# Redesigning a minibinder against a Rhodobacterales nucleotidyltransferase

The target is a nucleotidyltransferase from Rhodobacterales, or possibly one domain of it: MSKTPPIGSIVPLVGAAPELSYPGLSPQLLARVKQLWSAAGLDFDSTWRGGLRSLPGFRAVPRVEASASSTDVDLIFLFDQCVIWVRAFHEATNAGKARESSGLSPAQWHGLAAISARLTEQLAALRLLALTDLPMPAMQIARSITEDVDMALVLLIRPKLAQRFAECRTVDEASDFWRRHIAGGRAFRSISERLYSVGIDHSADTAYAKWRKSVLTTLGAAVHSNALKTSVSTRQQGDVLLNGDSLHFAAFRIHELCAFAQLIEPDLIDVLQGAYRSDSTAEATARTLGALAGPLSGILVNQIASLSAPPAASQQAAKPH

The starting minibinder is: SEIQEIIERIRAMKDSEYALRLFFYLMMLLINAKFLGITPEEAEEIKELADEVWESYQRRRRR

Modelled complex:
């Protein structure tokens, strides 16, 4: 199946080095990320282009314009790697659905493929809006991304609920499903309970739960019409979230999906790779983005350490202890 | 250790203009703690620092 975009020849900077696509990108960050990709056996340039080239938002903003600082460029670069991972995850779940792979129920394959397809479009839209200075709509998309991440995790936890999700045939049925099983903190309760069973406490009184509630309240204010000073487009008014903040929040949510999914289902990577262990496994792995979901998830995790000493942020701290 | 160096660098910068980014970075460390070999003691320290950074961010956004 072709990865070319349906709206013609929208191709990200084909053949362009990351330095050309991300002016001001930290050389240390780029070197570290390339090292991680190489250690995973991946061709950085071809995989990068393959992951992003079909997205309309990437074509519309082919270069990341320096808006404030080099740290913004670094984080946008890392956000784009989250997009590549989500695309890999979508292709893997779609392959598992199509091949009727084991490890997940048919409804789980279907639901995860559907949600990851939505996430792919939402991330592309978010990128376009954030990078063209439209922060209010960007925050609305970031809220939607949060809900889709929660849904994906719930579908992974609950095969019977995934079956009900797959049986929804109308908008009314989908809305009723959401209200009965997802809304009102139900999704997060399911997620936190499963994580607790594997040793991760994100219950309501934890720091994680408190900040999650605070951020979601802020995003809710951006979605609902009101007269409050909640505009994220003006920095002089001290708005809670700025343009770049929606990208940081969305990147965090994709990391959350990647990390929590693996904690919920320890065999997840093997299950996803199972869709590609057929007769042409070696060639499929080398050429299909979906076959790289496992290696890319490891890169996502390990690149966190690459942010440990961003040069611009470290230099502002002045003194070592 | 590498995690302790990260924690100390972020602590020194908690009142910076990058507070929100530091907050999300700390949260990314926490959600990946098992995969990064972060100890329970380090995780608690990261949680405390994330609270401080979040409060600093909230104070700055009111200016």
């Amino acid at each position: 199946m072709s990865k070319t975009p349906p709206i013609g020849s929208i191709v990200p900077l084909v053949g362009a080095a990351p330095e050309l696509s991300y002016p001001g990108l930290s050389p240390q960050l780029l070197a570290r990320v390339k090292q991680l990709w190489s250690a995973a056996g991946l061709d950085f340039d071809s995989t990068w282009r393959g992951g992003l080239r079909s997205l309309p938002g990437f074509r519309a903003v082919p270069r990341v314009e320096a808006s404030a600082s080099s740290t913004d460029v670094d984080l946008i670069f890392l956000f784009d790697q989250c997009v590549i991972w989500v695309r890999a995850f979508h292709e893997a779940t779609n392959a598992g659905k199509a091949r009727e792979s084991s490890g997940l129920s048919p409804a789980q394959w279907h639901g995860l493929a559907a949600i990851s397809a939505r996430l792919t479009e939402q991330l592309a839209a978010l990128r376009l809006l954030a990078l063209t200075d439209l922060p209010m709509p960007a925050m609305q998309i970031a809220r939607s991304i949060t809900e889709d991440v929660d849904m994906a995790l719930v579908l992974l936890i609950r095969p019977k609920l995934a079956q009900r999700f797959a049986e929804c045939r109308t908008v009314d049925e989908a809305s009723d499903f959401w209200r009965r099983h997802i809304a009102g903190g139900r999704a997060f309760r399911s997620i936190s309970e499963r994580l607790y069973s594997v040793g991760i406490d994100h219950s309501a009184d934890t720091a994680y739960a408190k900040w999650r509630k605070s951020v979601l309240t802020t995003l809710g204010a951006a979605v609902h019409s009101n007269a409050l000073k909640t505009s994220v487009s003006t920095r002089q008014q001290g708005d809670v979230l700025l343009n770049g903040d929606s990208l940081h929040f969305a990147a965090f949510r994709i990391h959350e999906l990647c990390a929590f999914a693996q904690l919920i289902e320890p065999d997840l990577i093997d299950v996803l790779q199972g869709a590609y262990r057929s007769d042409s496994t070696a060639e499929a792995t080398a050429r299909t983005l979906g076959a790289l979901a496992g290696p890319l998830s490891g890169i996502l995790v390990n690149q966190i350490a690459s942010l440990s000493a961003p040069p611009a942020a470290s230099q502002q701290a002045a003194k070592p202890h | 250790s590498e995690i302790q160096e990260i924690i100390e660098r972020i602590r020194a910068m908690k009142d910076s203009e990058y507070a929100l980014r530091l907050f999300f970075y700390l949260m990314m460390l926490l959600i990946n703690a098992k995969f990064l070999g972060i100890t329970p003691e380090e995780a608690e320290e990261i949680k405390e620092l994330a609270d401080e950074v979040w409060e600093s961010y909230q104070r700055r956004r009111r200016r």

All structures and effects on binding described here are computed predictions, and none has been measured.

## Y57F

Predicted binding deteriorates after Y57F. In the starting design, Y57 on binder helix 3 only grazes target L241 and D245. The change removes just its hydroxyl, yet the variant cannot be placed reliably on the target, a result those faint contacts do not explain. The starting design remains the incumbent, the best design so far.

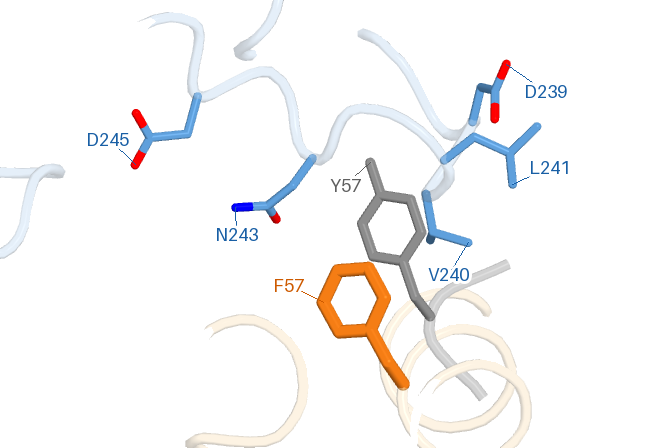
Y57F near target L241 and D245, with the old side chain in gray, the new one in orange and target residues in blue. Each close-up shows one of several predicted models, with close polar atoms joined by dashes; the text counts only contacts that most of the models share.

## M13L/L20G/L29Y

When modeled, M13L/L20G/L29Y appears to impair binding severely. Binder M13 scarcely reaches target A313, while L20 and L29 on helix 2 rest against target D245 and I304, respectively. The variant has no dependable pose. Glycine may loosen the helix and tyrosine may crowd its neighbors, but their effects cannot be separated. All three changes are dropped.

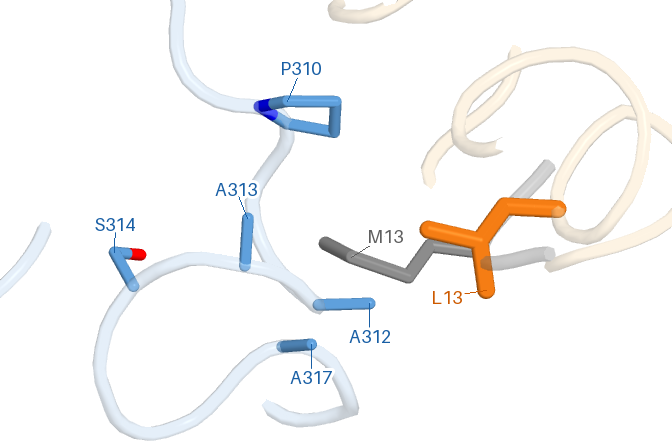
M13L beside target P310, A312 and A313.

## Y18R/W54Y/R63E

The prediction for Y18R/W54Y/R63E is strongly affinity-reducing. In the incumbent, loop residue Y18 lies against target T71 and Q316, W54 covers target S214 and V215, and R63 brushes target Q237. The smaller ring at 54 may cover that patch less well, although the variant yields no trustworthy complex to inspect. The incumbent stays.

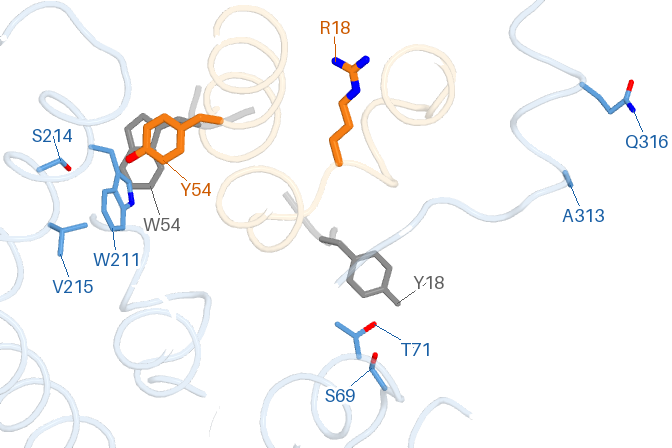
W54Y and Y18R with target S214, V215, T71 and Q316.

## M13R/E17P/F35R

With M13R/E17P/F35R, the binder is predicted to hold the target far less firmly. Binder M13 and E17 make only marginal contact, whereas F35 on helix 2 sits against target A259, Q262 and L263. Putting a charge on this largely nonpolar patch is a plausible cost, and proline could also distort the binder's loop. The variant's placement is uncertain, and it is discarded.

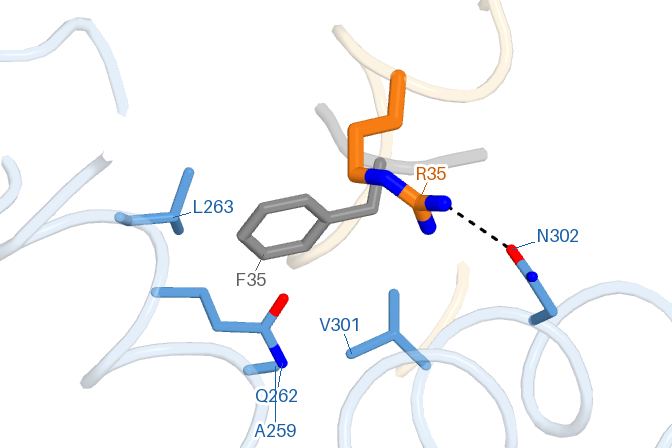
F35R facing target A259, Q262 and L263.

## Y18T/F23N/W54Y

The Y18T/F23N/W54Y variant is expected to bind much less strongly. It shrinks three aromatic binder residues: Y18 by target T71 and Q316, F23 on target W211, and W54 on target S214 and V215. Lost packing surface may be the cause, but no reliable new contacts are available to confirm this. Nothing is carried forward.

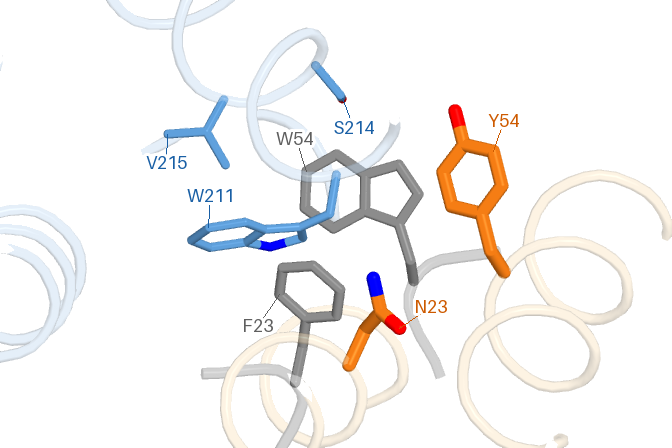
W54Y and F23N alongside target W211, S214 and V215.

## E8A/S16R/Y18F

As a variant of the incumbent, E8A/S16R/Y18F is a far weaker predicted binder. Binder E8 and S16 have no stable target partners, and F18 keeps the ring that lay against target T71 and Q316. The old contacts therefore offer little explanation for why the variant finds no convincing pose. It is set aside.

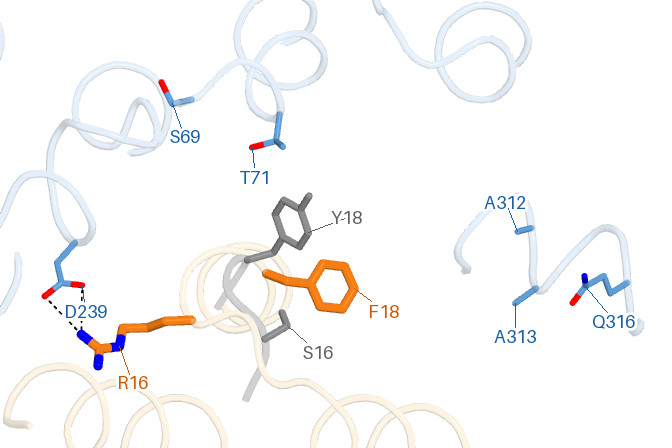
Y18F and S16R near target T71, A313 and Q316.

## Y18H/R21N/I31S

Computed binding deteriorates sharply after Y18H/R21N/I31S. Besides altering the loop at 18, this replaces binder R21, which forms a salt bridge with target D72, and I31, which nestles among target Y208, F252, H255, E256 and F260. Neutral asparagine cannot keep the bridge, and small, polar serine probably suits the aromatic pocket poorly. The new arrangement is unresolved, and the incumbent stands.

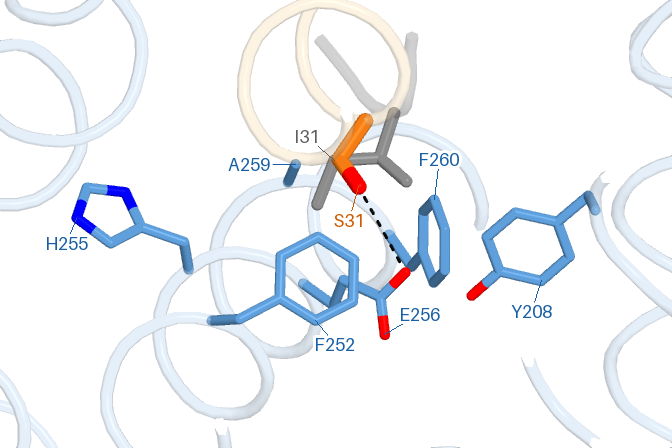
I31S among target Y208, F252, H255 and F260.

## Y25H

Modeling Y25H suggests that it enhances binding. Y25 on binder helix 2 hydrogen-bonds to the backbone of target I304 and presses against I304, L307 and S308. Histidine keeps the hydrogen bond and the L307 contact while giving up the other packing. A compact polar ring may fit this site more comfortably, though no added contact accounts for the gain. The Y25H variant becomes the incumbent.

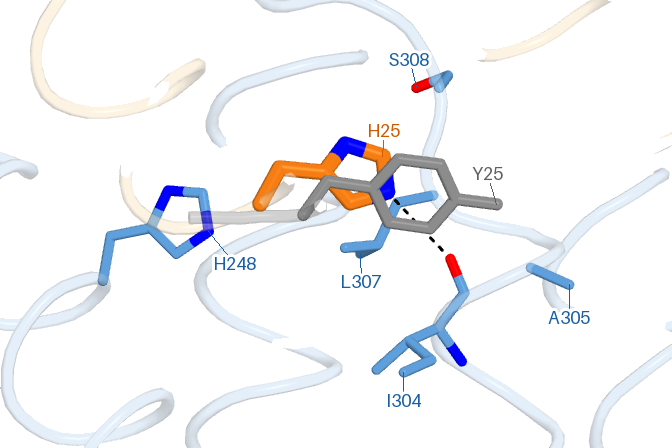
Y25H beside target I304, L307 and S308.

## E2L/F24A/R60W

E2L/F24A/R60W is predicted to be strongly affinity-reducing. Binder E2 skims target A305 and R60 has no regular partner, but F24 on helix 2 lies against target H248, F249 and F252. Removing its ring from that aromatic cluster is the likeliest cause, though it is not tested alone and the variant cannot be positioned with confidence. The changes are dropped.

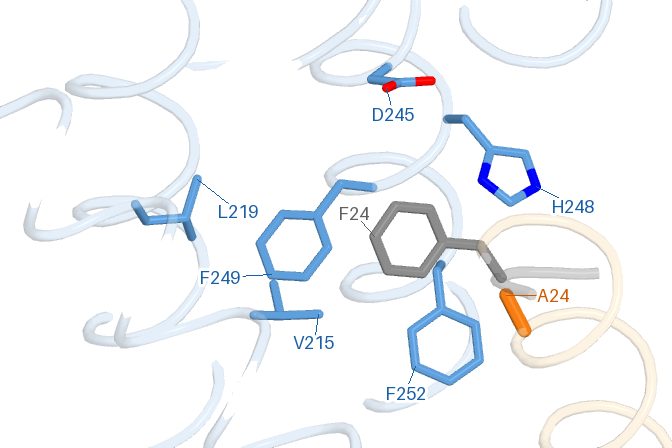
F24A facing target H248, F249 and F252.

## K47E/Q58L

With K47E/Q58L, the modeled binder holds the target more firmly. On binder helix 3, K47 only grazes target W211, whereas E47 settles against target A207. Position 58 trades a faint contact with target S214 for an equally faint one with T218. The closer fit or reversed charge at 47 may help, as may leucine's preference for helices. Both changes enter the incumbent.

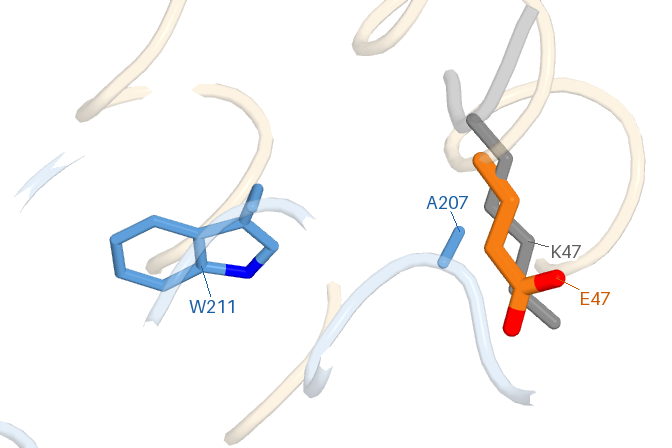
K47E near target A207 and W211.

## S16M/F35T/R60K

The S16M/F35T/R60K variant is predicted to bind much less strongly. Neither M16 nor K60 engages the target steadily. T35 reaches target V301 but gives up the phenylalanine's contacts with A259, Q262 and L263, presumably because it is too short to span them. Binder K34 gains contact with target I200, which apparently does not compensate. The incumbent is retained.

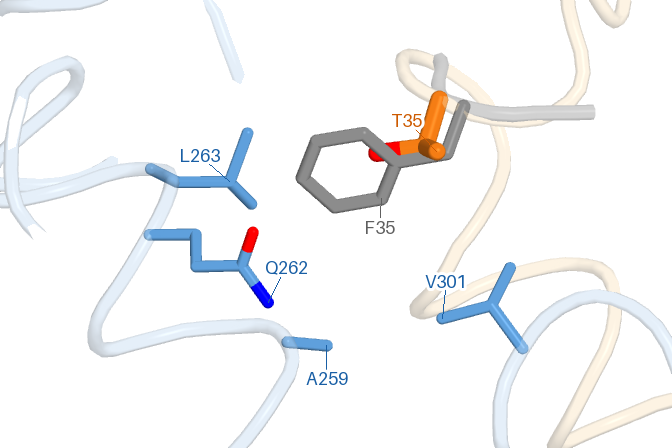
F35T with target A259, Q262, L263 and V301.

## I31V/K34R/R61L

Relative to the incumbent, I31V/K34R/R61L is a stronger predicted binder. V31 stays in the aromatic pocket but lets go of target F252 and A259. R34 keeps the lysine's contact with target L263, adds I200 and hydrogen-bonds to the V198 backbone, plausibly through arginine's longer reach. L61 rests on target V240, replacing a hydrogen bond to the D239 backbone and a salt bridge with D245.

The pose also shifts: binder R21 now pairs with target D245, binder Y18 meets target L242, and binder L22 meets target P310. The benefit may come from this broader rearrangement, and all three changes are kept.

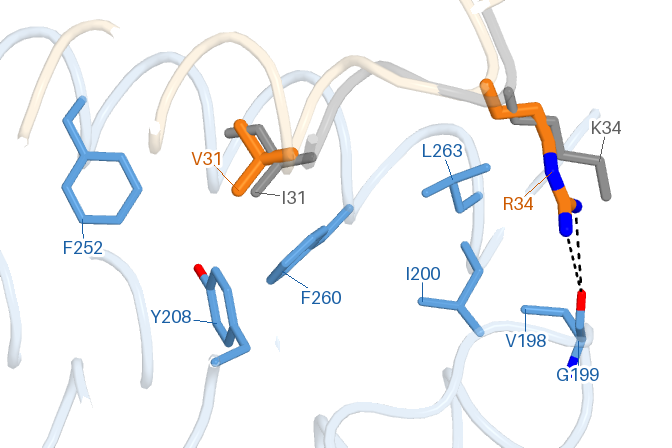
I31V and K34R among target V198, I200, Y208, F260 and L263.

## L20I/F23A/E47D

Predicted binding falls steeply after L20I/F23A/E47D. I20 preserves the contact with target D245, but A23 hardly reaches target W211, where F23 covered both W211 and V215. Binder position 47 also leaves W211, its partner in the incumbent, for A207. Binder W54 picks up W211 amid other gains and losses, yet uncovering this nonpolar surface is a likely cost. The variant is discarded.

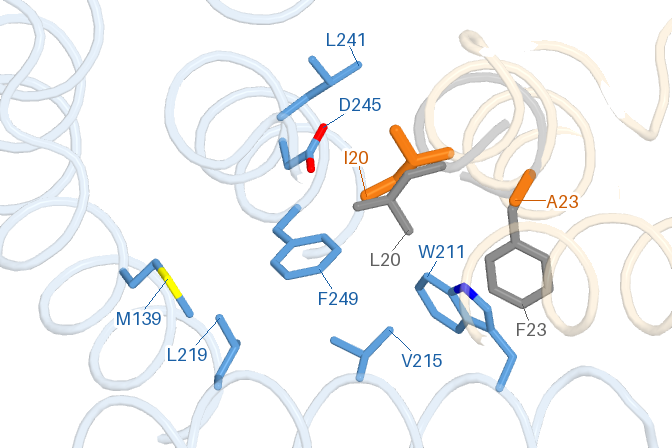
L20I and F23A with target D245, W211 and V215.

## F35Y/L58F

In the model, F35Y/L58F appears to impair binding greatly. Y35 retains target A259 and L263 but loses Q262 and V301, while position 58 loses its slight touch on target T218. The patch around binder position 35 may accommodate even an added hydroxyl poorly, although the bulkier F58 could contribute. Neither change is kept.

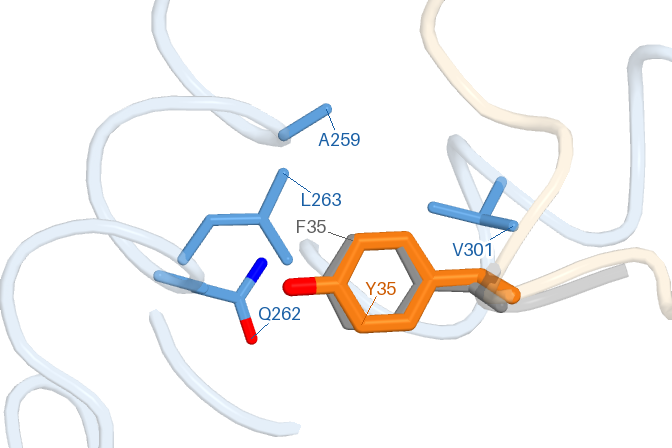
F35Y beside target A259, Q262, L263 and V301.

## A12E/E17K/V53L

The computed effect of A12E/E17K/V53L is affinity-enhancing. In the binder's loop, K17 lies against target L242, which E17 only brushed, perhaps because lysine has a longer nonpolar stem. Positions 12 and 53 have no lasting target contact before or after.

Elsewhere, binder H25 gains a hydrogen bond to target H248, and both H25 and L36 close on target I304. Binder L22 and F35 release target P310 and V301, respectively. Some of the benefit may thus be indirect, and the three changes join the incumbent together.

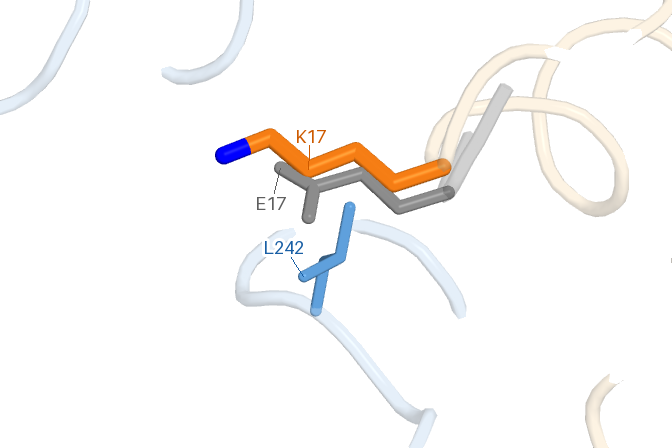
E17K next to target L242.

## I10L/F35A/D51E

With I10L/F35A/D51E, the binder is expected to hold the target much less firmly. Position 10 stays off the interface. A35 abandons target A259, Q262 and L263 and merely skims V301, while E51 still touches target W211 but lacks the aspartate's hydrogen bond. Either loss could matter, and distant contacts also go, including a salt bridge from binder E2 to target R32. The incumbent is unchanged.

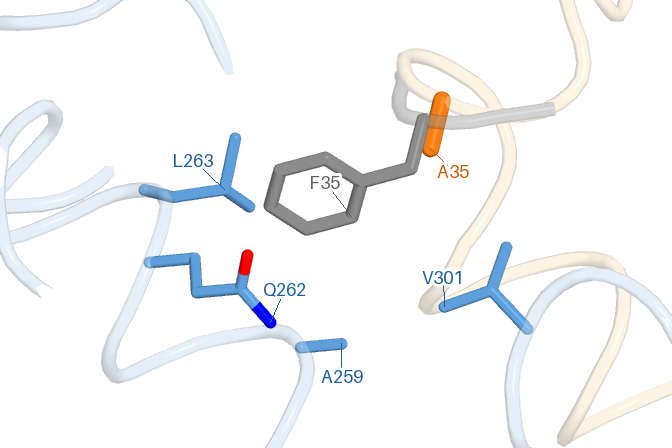
F35A near target A259, Q262, L263 and V301.

## The resulting design

The best design overall carries A12E/E17K/Y25H/I31V/K34R/K47E/V53L/Q58L/R61L. It is predicted to bind far better than the start, with a confidently modeled interface.

Its sequence is: SEIQEIIERIREMKDSKYALRLFFHLMMLLVNARFLGITPEEAEEIEELADELWESYLRRLRR

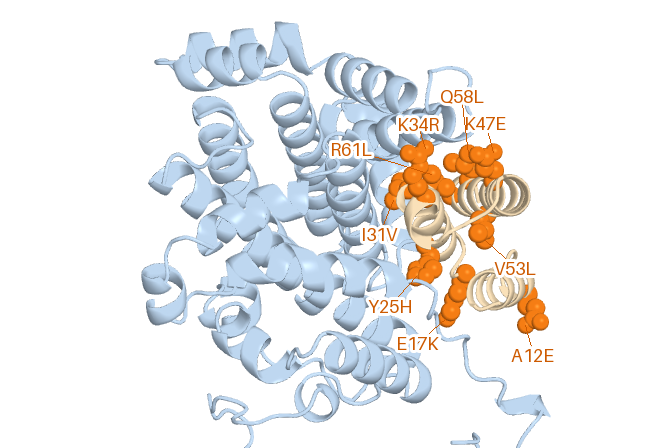
The final complex, with the target in pale blue, the binder in pale orange and side chains that differ from the start as orange spheres.

## What this target wants from a binder

The predictions favor a largely nonpolar face on binder helix 2. F23 covers target W211 and V215, while F24, M27 and M28 gather around target F252, and valine or isoleucine at 31 fits beside target Y208 and F260. Phenylalanine looks preferred at 35, against target A259, Q262 and L263: variants with arginine, threonine, tyrosine or alanine there all fare far worse, though each carries other changes.

Around this core, the predictions favor well-placed polar groups. Binder H25, the only beneficial change tested alone, hydrogen-bonds to target H248 and the I304 backbone. Binder R21 pairs with target D72 and D245, and R34 reaches the backbone of target V198. On helix 3, E47 and D51 meet target W211, W54 covers target S214 and V215, and Y57 and L61 rest on target V240. In the loop, K17 and Y18 contact target L242.

The predictions argue against cutting binder positions 23, 24 or 35 down to small side chains, making 31 polar, neutralizing 21, or replacing Y18 or W54, although these warnings all come from combined changes. Even a conservative swap deserves care, since Y57F alone lowers the starting design's predicted binding.